# Reading a nanobody's interface with a protein-tyrosine-phosphatase

The target is a protein-tyrosine-phosphatase from Aestuariimicrobium, possibly one domain of a larger protein. The site consists of a short strand, its flanking loops and several helical segments.

Target sequence: MAELLFVCWGNICRSPMGEVIARNWARQQRIDVDVASAGVSREEEGRPMDRRAREALVEHGFDVGGTRPARLVSQDIFSAARLVVAAEASHARRLEPLSKASPDVSVRLVSDFIPGAVPGSALDDPWYGDLDDFRDTRAALIDAMPGVFAELDALRAAGISRR

Starting nanobody: QVQLVESGGGLVQAGGSLRLSCAASGFTLSFVRMYWYRQAPGKEREWVAAINWLNGYTEYADSVKGRFTISRDNAKNTVYLQMNSLKPEDTAVYYCYVVVAQPYWGQGTQVTVSA

Every structure and binding outcome here is computed, not measured. Numbering runs sequentially along each chain, without an antibody scheme.

At the start, binder residues F31 and V99 both hydrogen-bond through their backbones to target R108. CDR2 sits by the target's P103–D104 loop, while binder R33, Y35 and W47 lie against its C-terminal helix. All substitutions are in the binder, and each mutant is built on and compared with the baseline, the best design so far.

## 1. F31→Y, N55→I, V100→W

F31 rests against target A92, R108 and L109, N55 hydrogen-bonds to the backbone of target P103, and V100 in CDR3 only grazes the site. Together, these substitutions yield a far looser predicted binder.

The mutant cannot be placed reliably. Isoleucine lacks asparagine's hydrogen-bonding amide, and the larger rings may crowd the interface, but these effects cannot be separated.

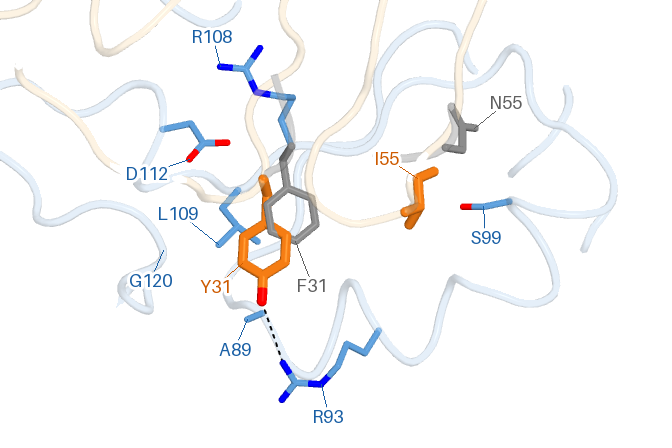
F31→Y and N55→I, with old side chains gray, new ones orange, and target residues including R108, L109 and D112 blue. The close-ups each come from a single predicted structure, whose polar contacts are dashed; the description keeps to bonds found in a majority of the models.

## 2. F31→Y, N55→L

This pair again alters F31, by the target strand, and N55, by target P103, while leaving V100 alone. The predicted outcome is a destabilized complex.

Y31 keeps the packing but loses the backbone hydrogen bond to target R108, and L55 touches target P103 without bonding to it. New contacts elsewhere, including a hydrogen bond from binder R33 to the backbone of target D104, apparently fail to compensate.

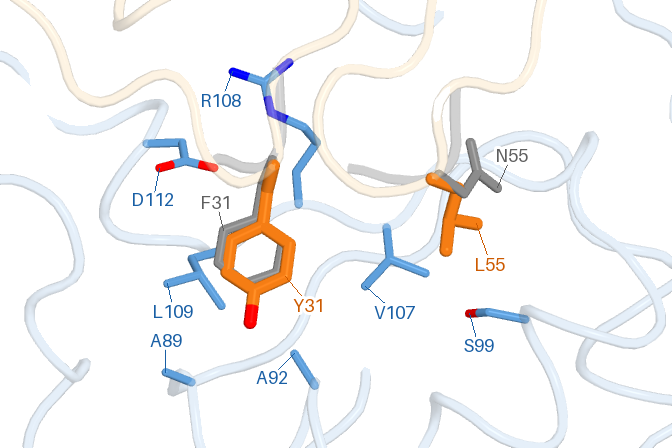
F31→Y and N55→L, shown with target A92, R108 and L109.

## 3. T28→V, Y35→P

In CDR1, T28 brushes target P119, while Y35 hydrogen-bonds to target E151 and leans on A154. The computed change in binding is a large decrease.

No dependable complex emerges. Proline removes both the ring and the hydroxyl at position 35 and may distort the backbone, making it the likelier cause.

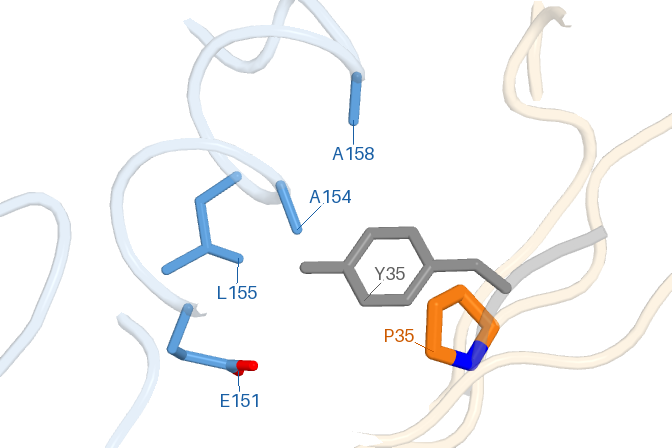
Y35→P beside target E151, A154 and L155.

## 4. V32→R, R33→I, N52→I

V32 contacts target R108, R33 contacts target L155, and N52 skims target P103 through V105. For this mutant, predicted affinity falls sharply.

Its binding geometry is uncertain. An arginine introduced beside target R108 could repel it, although the two isoleucines may also contribute.

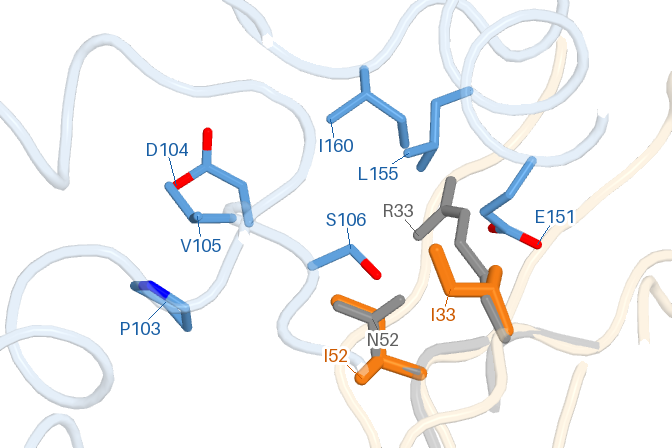
R33→I and N52→I overlaid on the baseline pose, with target P103, D104 and L155.

## 5. V32→W, V99→Y

Both valines meet target R108, and V99 also nestles among target F113, G147, A150 and E151. Swapping them for aromatics yields a much looser binder in the prediction.

There is no trustworthy pose to inspect. Valine fits close against the target helix at position 99, so tyrosine may be too large, and tryptophan at 32 adds further bulk.

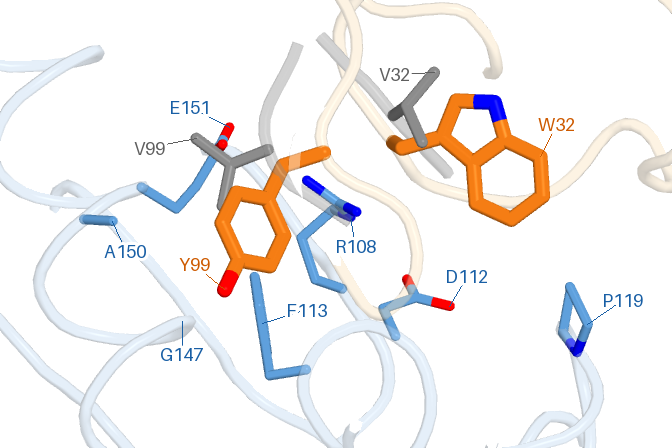
V99→Y and V32→W with target R108, F113, G147 and E151.

## 6. V32→S, V100→L, Q102→R

V32 lies against target R108, V100 lightly touches target R108, D112 and F113, and Q102 has no consistent partner. The combination is predicted to stabilize the complex, and all three substitutions enter the baseline.

S32 only grazes target R108, L100 adds a faint contact with target G147, and R102 finds no steady partner. Binder F31 also stops packing against R108, though its hydrogen bond remains. These contacts do not explain the gain.

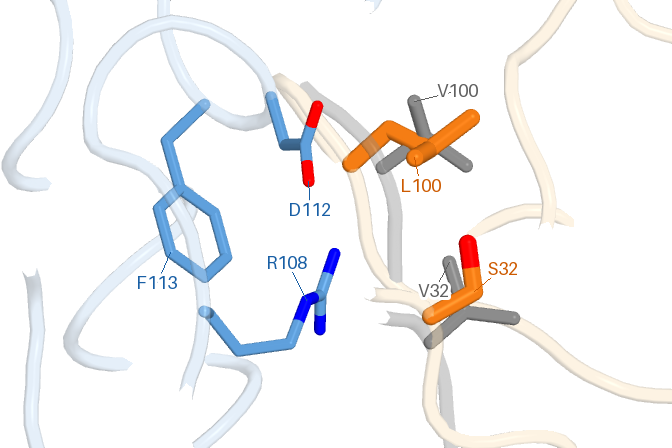
V100→L and V32→S near target R108, D112 and F113.

## 7. Y57→W, L100→P

Y57 in CDR2 covers target P103 and D104, whereas L100 makes only glancing contacts. The computed change in binding is essentially none, so the baseline stays.

W57 covers the same residues, suggesting that another aromatic can serve here. P100 gains a backbone hydrogen bond to target R108, and other contacts appear, but binder F31 loses its packing on target A92 and L109. Gains and losses may cancel.

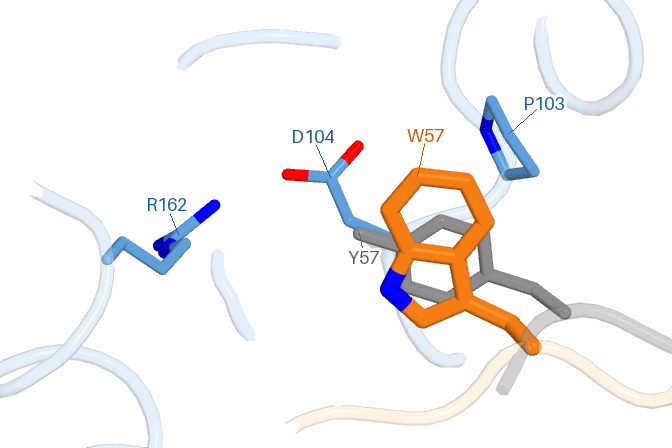
Y57→W with target P103, D104 and R162.

## 8. F31→L, N55→D, Y97→K

In this baseline, F31 contacts target A89, A92 and L109 and bonds to R108. N55 bonds to target P103, and Y97 brushes target A150 and A154. Expected affinity falls steeply.

L31 retains only faint contacts, D55 disengages, and K97 just reaches target A154. Binder A101 also loses its backbone bond to target D112. Leucine probably fills the ring's space poorly, and aspartate cannot donate a hydrogen bond as asparagine does.

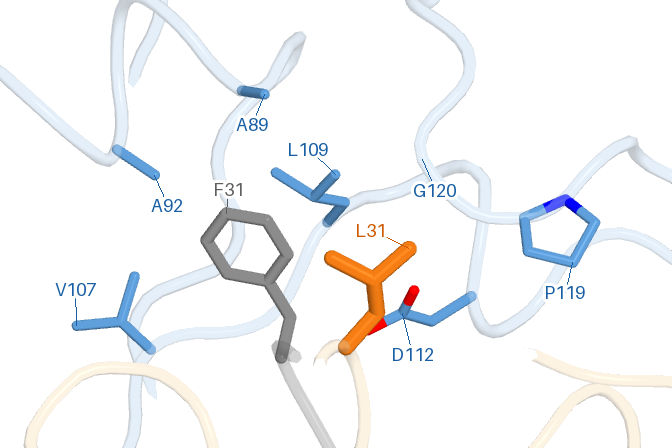
F31→L with target A89, A92 and L109.

## 9. T28→S, L100→P, A101→P

T28 now rests on target P119, and L100 remains loosely engaged. A101 touches target P115 and shares a backbone hydrogen bond with target D112. These substitutions yield a far looser predicted binder.

No reliable placement is found. L100→P is tolerated in mutant 7, so perhaps consecutive prolines overconstrain CDR3, or the change at 28 matters.

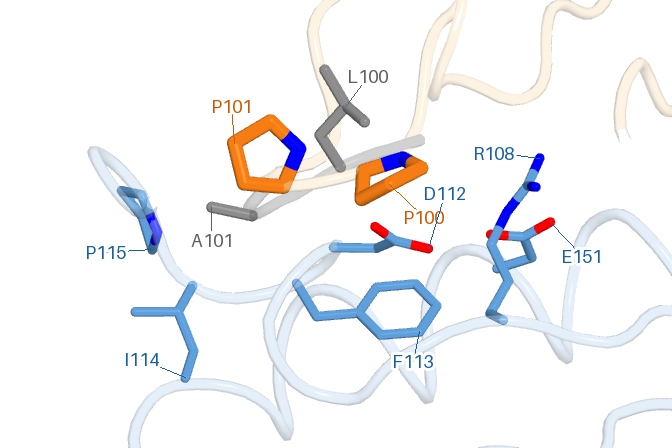
A101→P and L100→P with target R108, D112 and P115.

## 10. T28→D, Y35→V

Aspartate replaces the threonine against target P119, and valine replaces the tyrosine bonded to target E151. The modelled complex is strongly destabilized.

New contacts cannot be assigned with confidence. Valine suits a strand backbone better than proline, which points toward the missing tyrosine side chain, though the added charge at 28 confounds this reading.

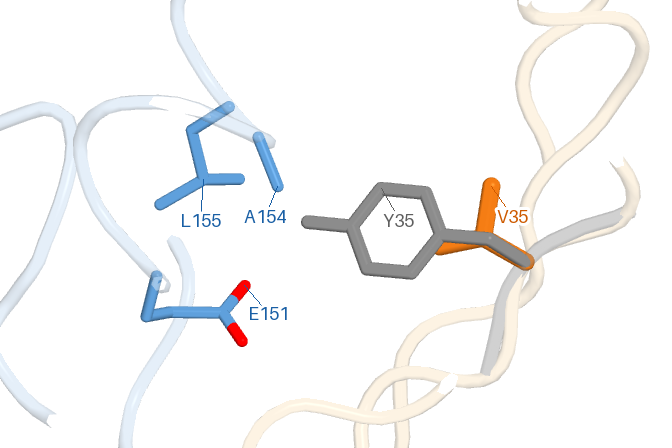
Y35→V overlaid on the baseline pose, beside target E151, A154 and L155.

## 11. Y57→M, A101→R

Y57 lies over target P103 and D104, and A101 sits close to target D112 and P115. Predicted binding shows a large decrease.

The pose is unresolved. Methionine lacks tyrosine's flat face, and arginine may be too long for a position so near the target backbone.

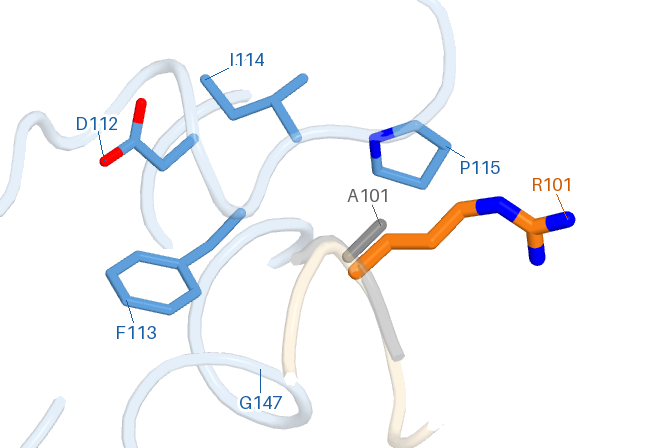
A101→R with target D112, F113, I114 and P115.

## 12. S32→T, Y57→R, L100→S

S32 and L100 both graze target R108, while Y57 makes firmer contact with target P103 and D104. Predicted affinity falls far below the baseline's.

No convincing arrangement results. Losing the ring at 57 is a plausible cause, since aromatics stack well on proline, but either accompanying substitution could also hurt.

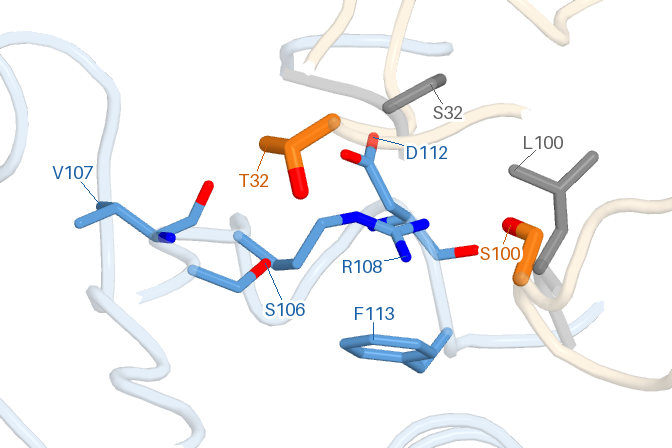
L100→S and S32→T overlaid on the baseline pose, with target R108, D112 and F113.

## 13. G26→I, Y35→N

G26 has no lasting target contact, whereas Y35 engages target E151 and A154. Replacing both yields a binder expected to be much looser.

The interface is no longer well defined. Asparagine can hydrogen-bond but is probably too short to stand in for tyrosine. Removing glycine could also strain CDR1.

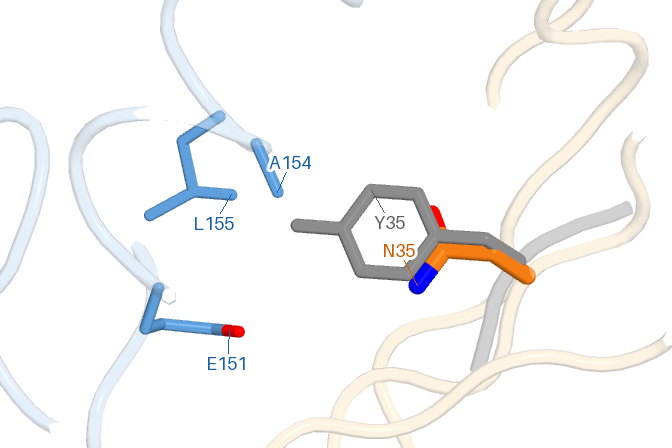
Y35→N near target E151, A154 and L155.

## 14. N52→S, Y57→L

Within CDR2, N52 skims target P103 through S106, and Y57 rests on target P103 and D104. The predicted outcome is a greatly destabilized complex.

The mutant has no credible pose. This fits a preference for a ring at 57 over a merely hydrophobic side chain, although N52→S is not tested separately.

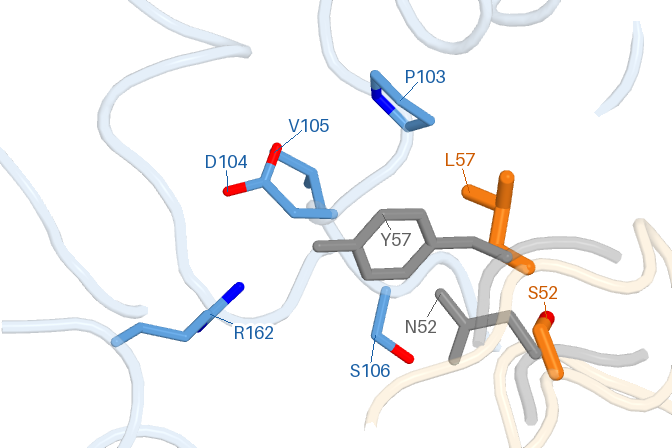
Y57→L and N52→S overlaid on the baseline pose, with target P103 through S106.

## 15. S32→A, A101→P

S32 brushes target R108, while A101 touches target P115 and bonds to the backbone of target D112. The computed change in binding is an increase, and both substitutions join the baseline.

Proline has no backbone NH, and the D112 bond disappears, but its ring lies against target F113, I114 and P115. Binder L100 now packs against target D112, while R102 bonds to the backbone of target F113 and contacts P115. Proline may hold CDR3 in a better-fitting shape, though S32→A could share the credit.

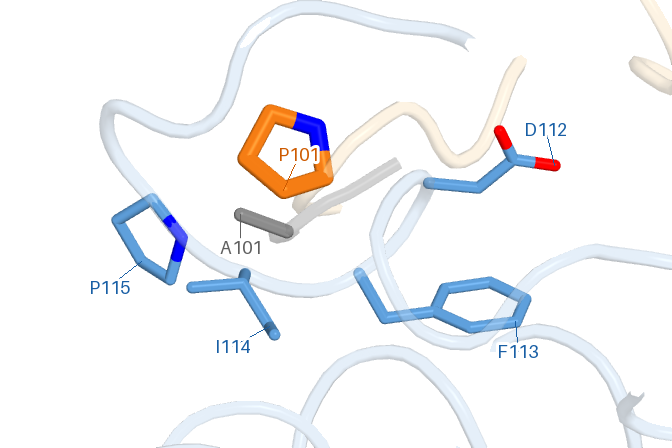
A101→P alongside target D112, F113, I114 and P115.

## 16. T28→N, P101→A

T28 now only grazes target P119, and P101 spans target F113 through P115. For this mutant, predicted affinity falls markedly.

Its placement is unreliable. Losing proline's packing and rigidity may contribute, but earlier baselines accommodate A101, so T28→N or the presence of A32 probably matters too.

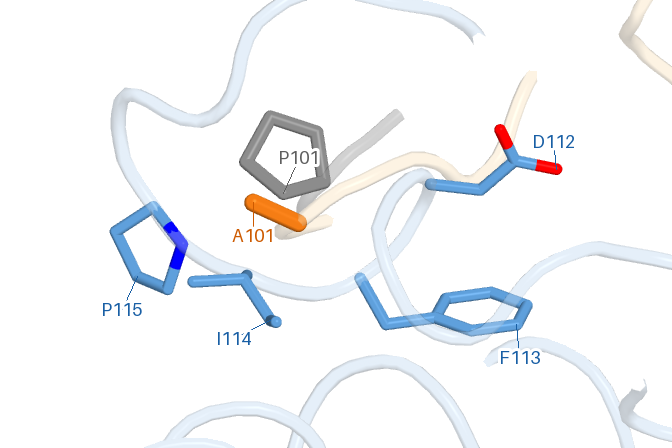
P101→A with target D112 through P115.

## 17. Y35→L, Y97→S, V99→Y

Y35 bonds to target E151, Y97 skims target A150 and A154, and V99 fits between target F113 and the C-terminal helix. Together, the substitutions yield a far looser predicted binder.

No contacts can be read reliably. The mutant combines two earlier suspects, loss of tyrosine at 35 and extra bulk at 99, without isolating either.

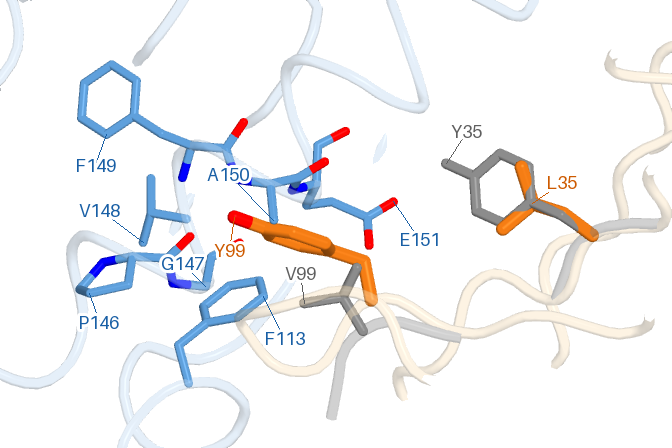
V99→Y and Y35→L overlaid on the baseline pose, with target F113, G147, A150 and E151.

## What this target wants from a binder

The best design is mutant 15, predicted to bind far better than the start, with a confidently modelled interface. Its net substitutions are V32→A, V100→L, A101→P and Q102→R.

Final sequence: QVQLVESGGGLVQAGGSLRLSCAASGFTLSFARMYWYRQAPGKEREWVAAINWLNGYTEYADSVKGRFTISRDNAKNTVYLQMNSLKPEDTAVYYCYVVLPRPYWGQGTQVTVSA

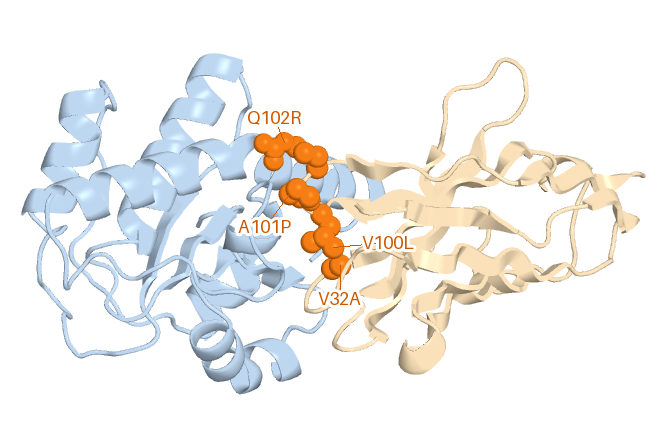
The final complex, with the target pale blue, the binder pale orange, and side chains that differ from the start as orange spheres.

The predictions favor keeping the original anchors: phenylalanine at 31 against target A92 and L109, compact valine at 99 against target F113 and the helix, and backbone hydrogen bonds from both to target R108. They also favor tyrosine at 35 to reach target E151, and an aromatic at 57 over target P103. Binder R33, W47 and E59 extend the packing to target L155, A158 and I160, respectively.

The predicted gains come with a small residue at 32 and a remodelled CDR3. Leucine at 100 meets target D112, and proline at 101 fits target F113 through P115. In the final model, arginine at 102 hydrogen-bonds to target F113 and D143 while resting against P115 and P146.

The predictions argue against bulky residues at 32 or 99, replacing F31 or Y35, nonaromatic residues at 57, arginine at 101, and prolines at both 100 and 101. Every mutant altering T28 also fares poorly. Because all substitutions come in combinations, each of these single-position preferences remains an inference.